# Computed substitutions in a minibinder for an YqcC-like domain-containing protein

The target is the YqcC-like domain-containing protein from Shewanella, and the binder is a 67-residue minibinder.

Target sequence: MLYRYTQTKLAQIASELKQTGLWSATAPSVEAMASTAPFACDLMPFEQWLQFIFIPRMQALIDAGQALPSQIAIAPMAEHLWSEQAALAPLISTLNELDILLNEPR

Starting binder sequence: SSYEGRLMKALMHMEPPNAIEQIMEIIREAVKEGTEESKKFAKMALKVLSKLDKGKGEELKKEVENQ

Predicted starting complex, target first:
């Protein structure tokens, strides 16, 4: 059940990124993807981090039957960045639902 | 060098001791900078920290309030 609900939320996040124009056809630079370069770590907008880092990593865990994170907090970032953009309210809501789902006791 | 990018990278490591220390340092830097924008970030990042480690969140909150 957790894997199925998580996959549903990941697909909904991807759909909402596409519907709002935040889904990118072009991957971030190699420096942004490297994650360990402190001064280059700010080259990736949050929506690209969701698309190219978070969603693929979560899907890989599901595909491998591996444990999903049980402590996660991505919705506060979405609220911080997007709370004043009404068109993004559904995306923020979906991210909050995913936080709640993954943080439930298992 | 955005605080948001650094926080996102720390969250993806998902290795509590190292990720927590990175998040705490990011928050300390944002509080020290002291702009309206960096303080807004710090409030959000304290929420994130508290969800990941309640004790460290409370400890850092007291630390930054005493500056």
């Amino acid at each position: 059940m957790l894997y199925r609900y998580t996959q549903t939320k990941l697909a909904q996040i991807a759909s909402e990124l596409k519907q709002t124009g935040l889904w990118s056809a072009t991957a971030p630079s190699v420096e942004a993807m490297a994650s360990t370069a402190p001064f280059a770590c700010d080259l990736m907008p949050f929506e690209q981090w969701l698309q190219f880092i978070f969603i693929p990593r979560m899907q890989a865990l599901i595909d491998a039957g591996q444990a999903l994170p049980s402590q996660i907090a991505i919705a506060p970032m979405a609220e911080h960045l997007w709370s004043e953009q009404a068109a993004l309210a559904p995306l923020i809501s979906t991210l909050n639902e995913l936080d709640i789902l993954l943080n439930e006791p298992r | 060098s955005s605080y948001e990018g650094r926080l996102m990278k720390a969250l993806m490591h998902m290795e509590p001791p190292n990720a927590i220390e990175q998040i705490m340092e990011i928050i300390r830097e944002a509080v020290k900078e002291g702009t309206e924008e960096s303080k807004k970030f710090a409030k959000m990042a304290l929420k994130v920290l508290s969800k990941l480690d309640k004790g460290k969140g409370e400890e850092l909150k007291k630390e930054v309030e005493n500056q």

Every structure and every binding outcome below is a computed prediction; no laboratory measurement of affinity supports any of them.

## The start of helix 1 and the outer face of helix 3

The first variant carries a single substitution, G5->I. Binding of the binder after this change is predicted to be worse than that of the parent sequence. G5 lies on the binder's helix 1, where it only grazes target C41. With I5 the model no longer settles on a reliable pose, so there are no new contacts to read. A likely reason is bulk: a branched side chain now occupies a place that held none. The parent sequence stays as it was.

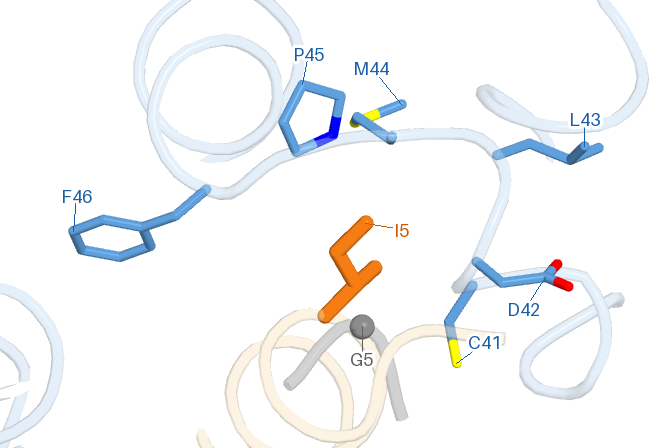
G5->I in close-up, with the old side chain gray, the new one orange and target residues including C41, D42 and F46 blue. Each close-up shows one of several predicted models, with close polar atoms joined by dashes; the text follows the consensus of the predictions, so the two can differ.

The second variant combines S2->Y, M14->L, K40->T and M44->Q. Swapping in this set is predicted to leave the binder a far weaker binder of the target. In the parent sequence, S2 touches target D42, M14 rests against P69, K40 lies along H80, and M44 covers P76, M77 and H80. The variant has no dependable pose. One plausible contributor is Q44, which puts a polar amide where a greasy side chain met P76 and M77, but the four changes cannot be separated. None is kept.

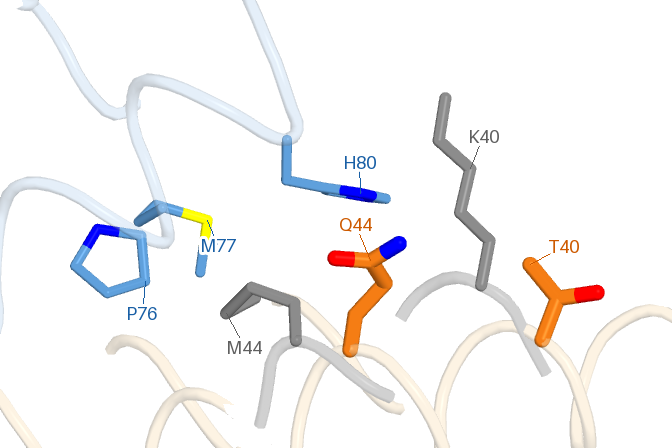
M44->Q and K40->T on the binder's helix 3, with target residues P76, M77 and H80.

## Helix 1 over F46 and W49

The third variant carries M8->W, K9->Y, M44->S and V48->L. The predicted binding outcome, with the parent sequence as the point of comparison, is a large loss. M8 sits on target F46 and W49, K9 reaches S35 and C41, and V48 meets A73 and P76. No trustworthy placement of the variant emerges. S44 is much smaller than M44 and probably gives up hydrophobic cover, while W8 may be too bulky for its place; the set does not show which matters more. The parent sequence is unchanged.

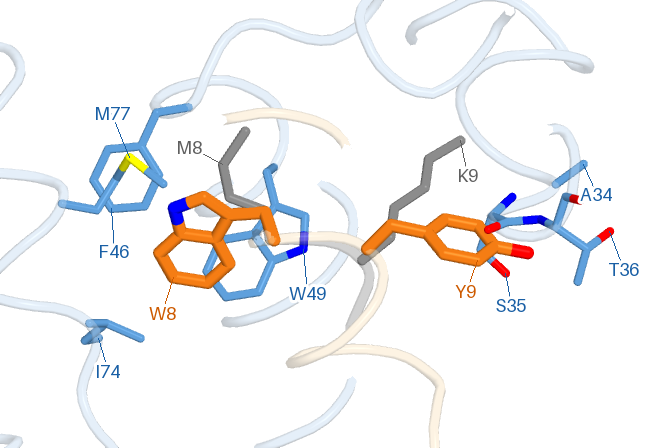
M8->W and K9->Y laid onto the earlier design's pose, near target residues S35, F46 and W49.

The fourth variant pairs M8->E with V48->Q. Binding of the binder after these two substitutions is predicted to be far worse than that of the parent sequence. Both positions are hydrophobic in the parent, M8 against the aromatic pair F46 and W49, V48 against A73 and P76. The modelled pose is again unreliable. The probable reason is polarity: a charged E8 and a polar Q48 are poor partners for such surfaces. Neither substitution is carried forward.

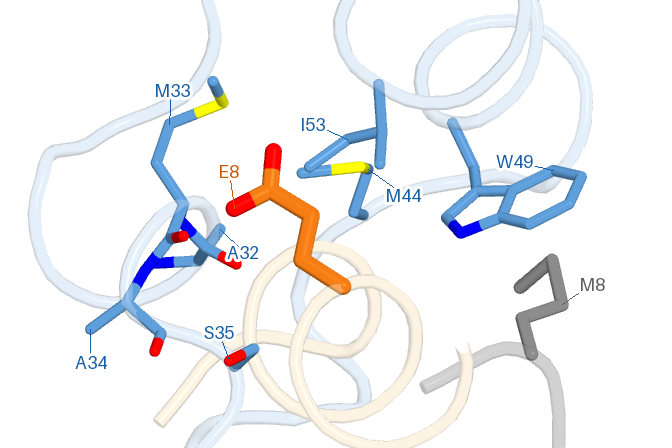
M8->E laid onto the earlier design's pose, with target residues including M44, W49 and I53.

The fifth variant brings together L7->K, K9->M, M14->E and M44->T. Swapping in these four is predicted to leave a far weaker binder of the target. L7 touches target M77 in the parent, and M14 and M44 hold their contacts with P69 and with P76, M77 and H80. The model offers no pose worth reading for the variant. K7 and E14 each place a charge where a hydrophobic side chain met the target, which may explain part of the loss. The parent sequence stands.

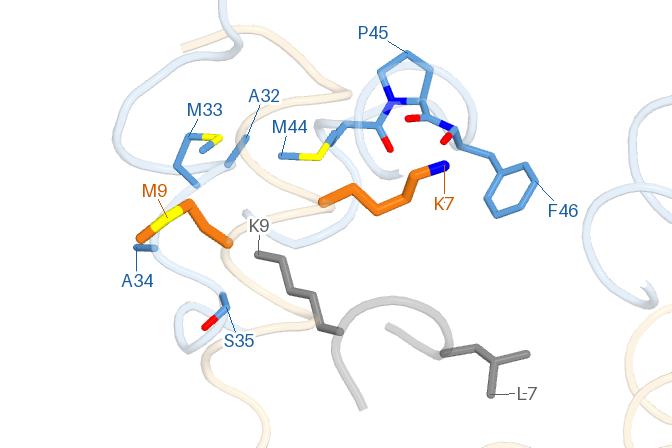
K9->M and L7->K laid onto the earlier design's pose, with target residues including S35, M44 and F46.

## The loop after helix 1

The sixth variant changes Y3->L, M12->L, H13->A and M14->D. The predicted binding outcome against the parent sequence is a gain. M12 spans target W49, I53, F54 and R57; L12 keeps W49 and F54 but drops the other two. M14 gives up its contact with P69 when it becomes D14, and positions 3 and 13 have no steady target contact before or after. The direct contacts therefore do not explain the improvement, and no single substitution can be credited. All four are carried into the new parent sequence.

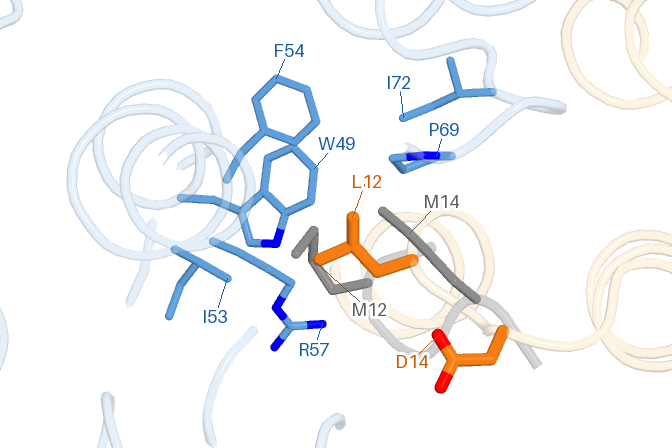
M12->L and M14->D in the binder loop, with target residues including W49, F54, R57 and P69.

## Helix 3 over P76, M77 and H80

The seventh variant carries E4->V, M44->I, K47->H and K51->Q. Binding of the binder after these substitutions is predicted to be far worse than that of the parent sequence. E4 leans on target M77, K47 on P76, and K51 on A73 and P76, beside the larger M44 contact. No stable pose is predicted for the variant. I44 is shorter and stiffer than M44, so it may cover P76, M77 and H80 less well, though the other changes could contribute. The set is dropped.

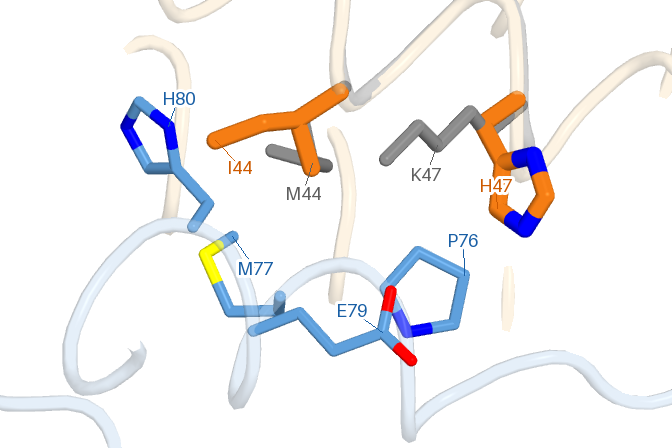
M44->I and K47->H laid onto the earlier design's pose, with target residues P76, M77, E79 and H80.

The eighth variant combines G5->D, M44->F, V48->I and K51->R. Swapping them in is predicted to leave the binder a far weaker binder of the target. Three of these positions line the helix 3 contact with target A73, P76, M77 and H80, while G5 has no steady contact in this parent. The variant's pose cannot be trusted. Every new side chain is larger than the one it replaces, so crowding is a reasonable suspicion, even though V48->I and K51->R preserve the chemical character. The parent sequence remains.

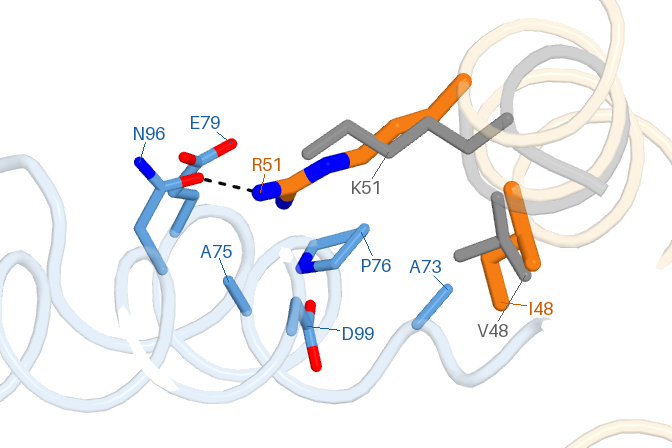
K51->R and V48->I on helix 3, with target residues including A73, P76, N96 and D99.

The ninth variant holds L7->I, L11->I, K40->L and M44->F. The binding outcome, with the parent sequence as the point of comparison, is predicted to be a large loss. L7, L11 and K40 make only light contacts in this parent, with target M77, with A73 and I74, and with H80; M44 makes the fuller one. The model finds no convincing arrangement for the variant. The two L-to-I changes keep size and polarity but alter shape, and F44 adds an aromatic ring; either may disturb the fit. Nothing is kept.

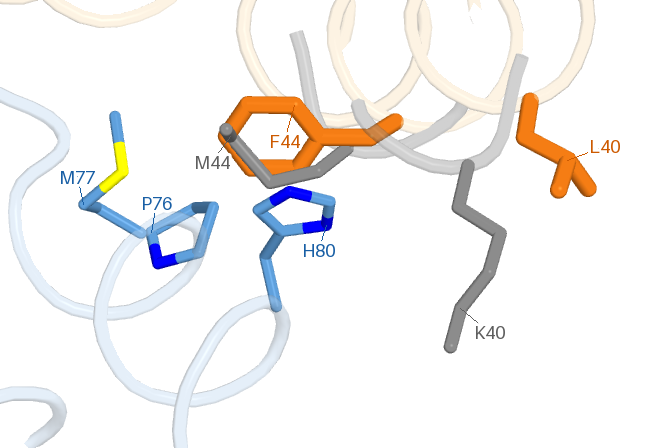
M44->F and K40->L on helix 3, with target residues P76, M77 and H80.

## Helix 1 beside M44 and M77

The tenth variant makes one substitution, E4->K. Binding of the binder after it is predicted to be better than that of the parent sequence. E4 rests on target M77. K4 keeps that contact, and its side chain adds a hydrogen bond to the backbone of target M44. Because nothing else changes, the predicted gain belongs to this substitution, and the added bond is a likely reason. K4 joins the parent sequence.

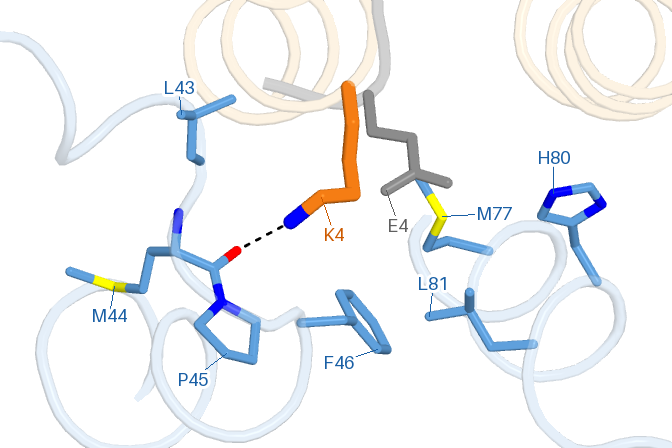
E4->K on helix 1, with target residues including M44, M77 and H80.

The eleventh variant carries L7->M, F41->Y, K47->F and L52->Y. Swapping in this set is predicted to leave a far weaker binder of the target. L52 is the best-anchored of the four: it touches target Q71, I72 and A73, and its backbone hydrogen-bonds to Q71. F41 lightly meets M77 and H80. The variant's pose is not dependable. Y52 brings more bulk and a polar hydroxyl to a hydrophobic contact, a possible cause among several. The parent sequence is retained.

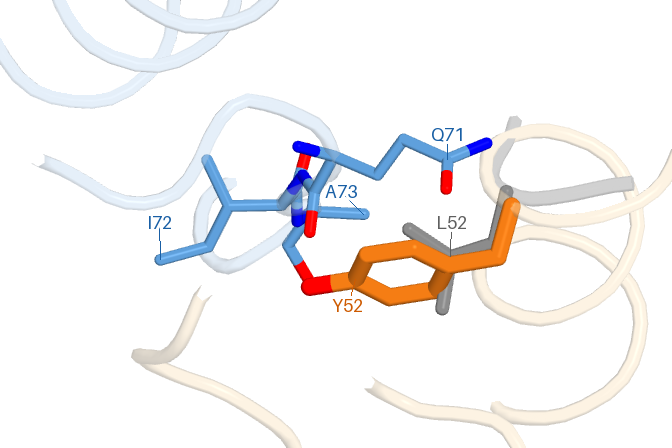
L52->Y laid onto the earlier design's pose, with target residues Q71, I72 and A73.

The twelfth variant combines K4->R, F41->H, K47->E and L52->A. The predicted binding outcome relative to the parent sequence is a large loss. K4 holds M77 and the M44 backbone, K47 touches P76, and L52 covers Q71, I72 and A73. The modelled variant has no firm placement. A52 is far smaller than L52 and probably leaves part of that surface uncovered; R4 keeps the positive charge, so charge at position 4 is not an obvious culprit. No change is carried forward.

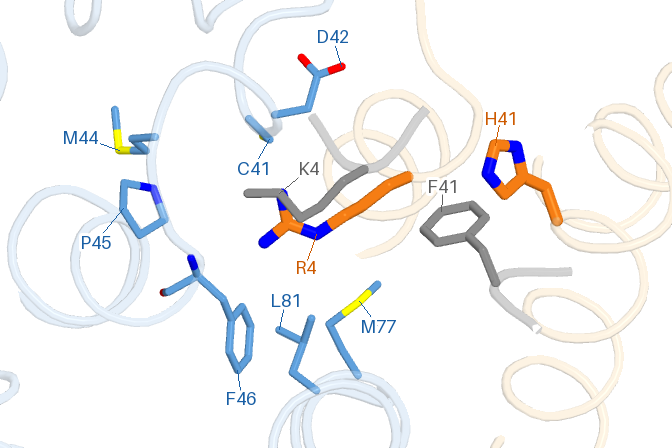
K4->R and F41->H, with target residues including D42, M44, F46 and M77.

The thirteenth variant pairs G5->I with N66->K. Binding of the binder after these substitutions is predicted to be worse than that of the parent sequence. G5 just brushes target D42, whereas I5 makes a fuller contact with C41. Position 66 has no steady target contact in either form. The extra contact at C41 does not bring better predicted binding, perhaps because I5 costs more in crowding than it returns. G5 and N66 both stay.

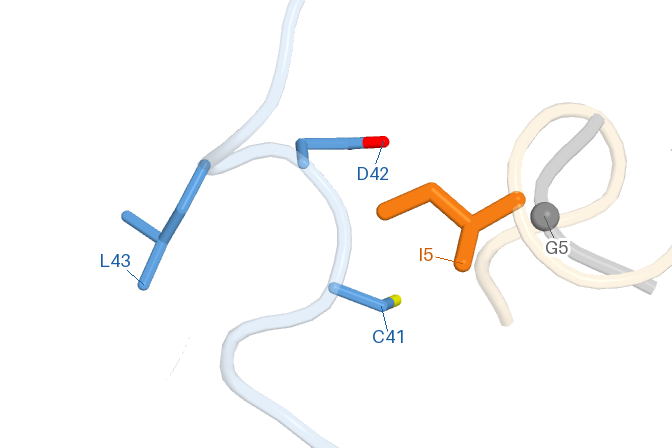
G5->I on helix 1, with target residues C41, D42 and L43.

## L52 and the A73 side of the target

The fourteenth variant changes S1->G, L7->F, K40->R and L52->F. Swapping them in is predicted to leave the binder a weaker binder of the target. The new residues hold on well: F7 contacts M77 more fully, the R40 side chain hydrogen-bonds to the backbone of H80, and F52 keeps all of L52's contacts, including its backbone bond to Q71. Elsewhere K47 loses P76, K51 loses A73, and the L12 backbone loses its hydrogen bond to R57. Bulkier side chains may upset their neighbors. The set is set aside.

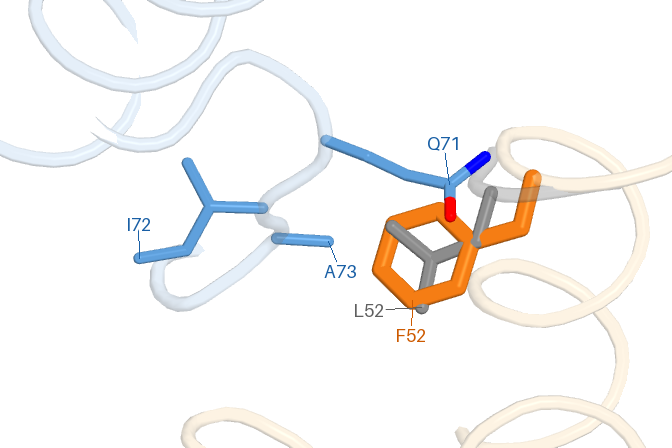
L52->F on helix 3, with target residues Q71, I72 and A73.

The fifteenth variant carries A10->F and P16->S. The binding outcome, compared with the parent sequence, is predicted to be a large gain. Neither new residue has a steady target contact. Around them, L7 makes a fuller contact with M77, L11 gains W49, and the backbones of L11 and target A73 pair through a hydrogen bond. L12 loses R57, including its backbone bond. The firmer L7 and L11 contacts may account for the gain, but how the two substitutions produce them is unclear, and the credit is shared. Both enter the parent sequence.

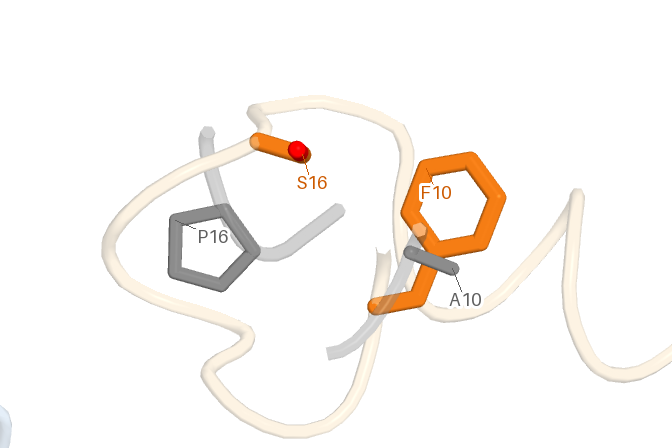
P16->S and A10->F, with the old binder laid onto the new pose and no target residue close enough to be drawn.

## The helix 1 core and M44

The sixteenth variant combines G5->R, L7->K, M8->L and L11->W. Binding of the binder after this set is predicted to be far worse than that of the parent sequence. The binder shifts on the target. K7 and L8 lose the contacts L7 and M8 had with M77, F46 and W49, while W11 leaves W49, I74 and A73 for P38 and F39. K4, L12 and A13 lose contacts too. The charge on K7 and the bulk of W11 are both plausible causes. The parent sequence is unchanged.

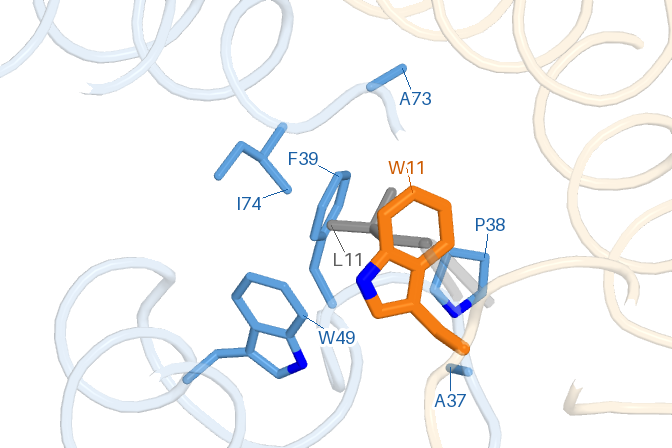
L11->W, with the old binder laid onto the new pose, and target residues including P38, F39, W49 and I74.

The seventeenth variant holds L7->I, A13->L, F41->Y and M44->I. Swapping in these four is predicted to leave a far weaker binder of the target. A13 lies against target Q71, and the two backbones share a hydrogen bond; L7 and M44 cover M77 and its neighbors. No credible pose is predicted for the variant. L13 is considerably larger than A13 and may not fit so close to Q71, but the changes are not isolated. All are discarded.

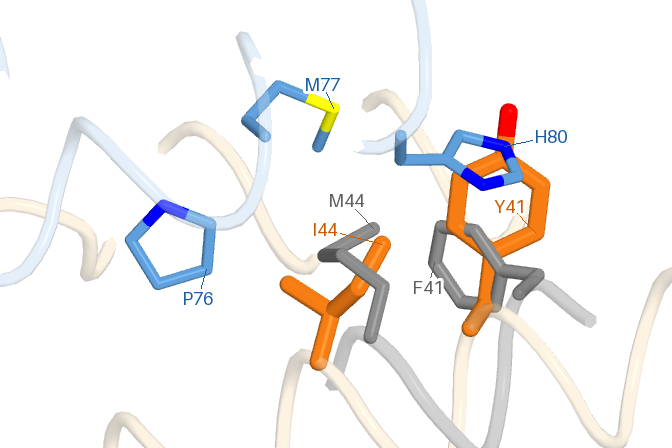
M44->I and F41->Y on helix 3, with target residues P76, M77 and H80.

The eighteenth variant tests M44->F alone. The predicted binding outcome against the parent sequence is a large loss. F44 still touches P76, M77 and H80, just as M44 does. The differences lie nearby: L11 exchanges I74 for M77, K47 loses P76, and V48 loses A73. A rigid aromatic ring in place of a flexible chain may push these neighbors out of place. M44 stays.

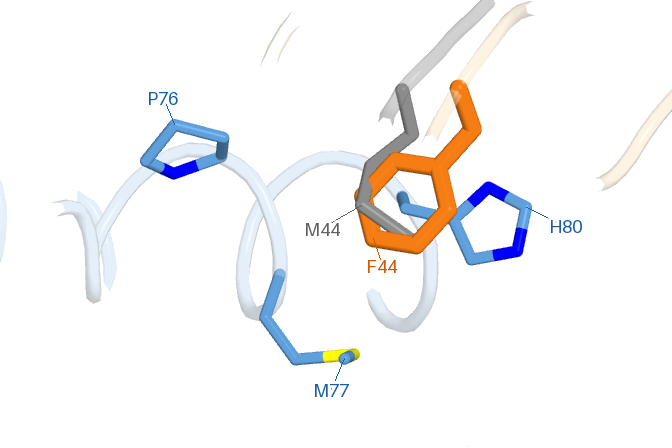
M44->F on helix 3, with target residues P76, M77 and H80.

The nineteenth variant carries K4->H, A13->L, E15->L and K40->Y. Binding of the binder after these substitutions is predicted to be far worse than that of the parent sequence. K4 touches M77, A13 is paired with Q71, K40 lies on H80, and E15 forms a salt bridge with target R57. The variant has no pose that can be relied on. L15 carries no charge and cannot form that salt bridge, a likely part of the loss. The parent sequence is kept.

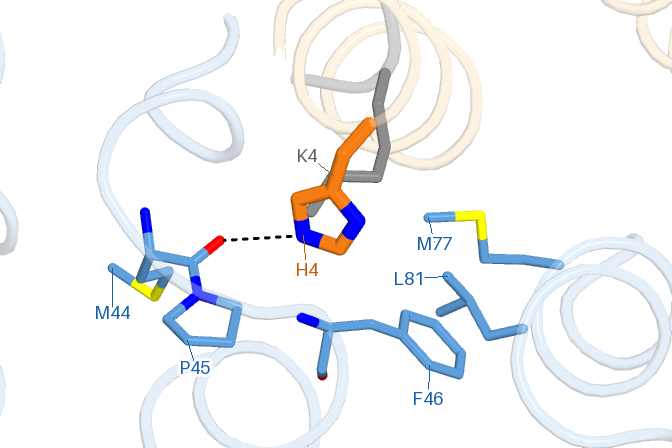
K4->H on helix 1, with target residues including M44, F46 and M77.

## The assembled interface

The overall best design is the parent sequence after the fifteenth variant. It carries Y3->L, E4->K, A10->F, M12->L, H13->A, M14->D and P16->S, and is predicted to bind far better than the starting binder.

Final binder sequence: SSLKGRLMKFLLADESPNAIEQIMEIIREAVKEGTEESKKFAKMALKVLSKLDKGKGEELKKEVENQ

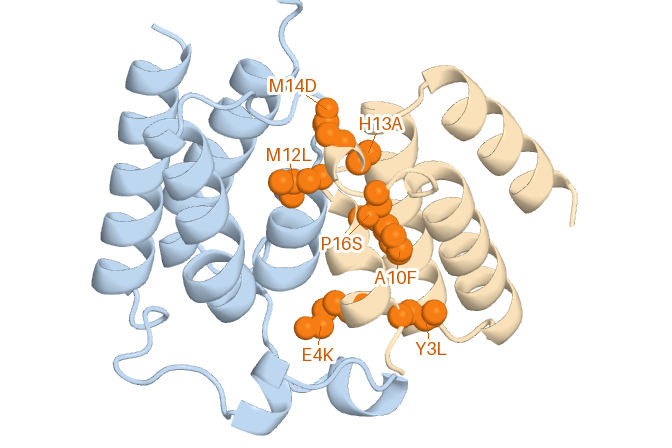
The whole final complex, with the target pale blue, the binder pale orange and the side chains that differ from the start shown as orange spheres.

## What this target wants from a binder

The predictions favor a hydrophobic core on helix 1, with L7 on M77, M8 on F46 and W49, and L11 on W49 and I74. Every set that alters these positions loses, though none isolates one of them. On helix 3, M44 is the clearest case: Q, S, T, I and F all appear in losing variants, and F loses even alone while keeping the same contacts. A flexible, unbranched hydrophobic side chain is favored there. V48 and L52 support it against A73 and the Q71 to A73 stretch, and larger, smaller or more polar replacements fall within losing sets.

Lysine suits position 4, where E4->K gains by itself. K40, K47 and K51 border H80 and P76, and K51 also forms a salt bridge with D99; changes to them fare badly, but only in company. In the loop, the predictions favor a small A13 beside Q71, an acidic E15 facing R57, and D14, whose side chain hydrogen-bonds to S70 and Q71 in the final model.

The main things to avoid are bulk at G5, where I loses both alone and beside N66->K, an aromatic ring at position 44, and, more tentatively, charge within the helix 1 core. Added contacts alone are a poor guide: some variants gain them and still lose, while F10 and S16 accompany a large predicted gain without touching the target.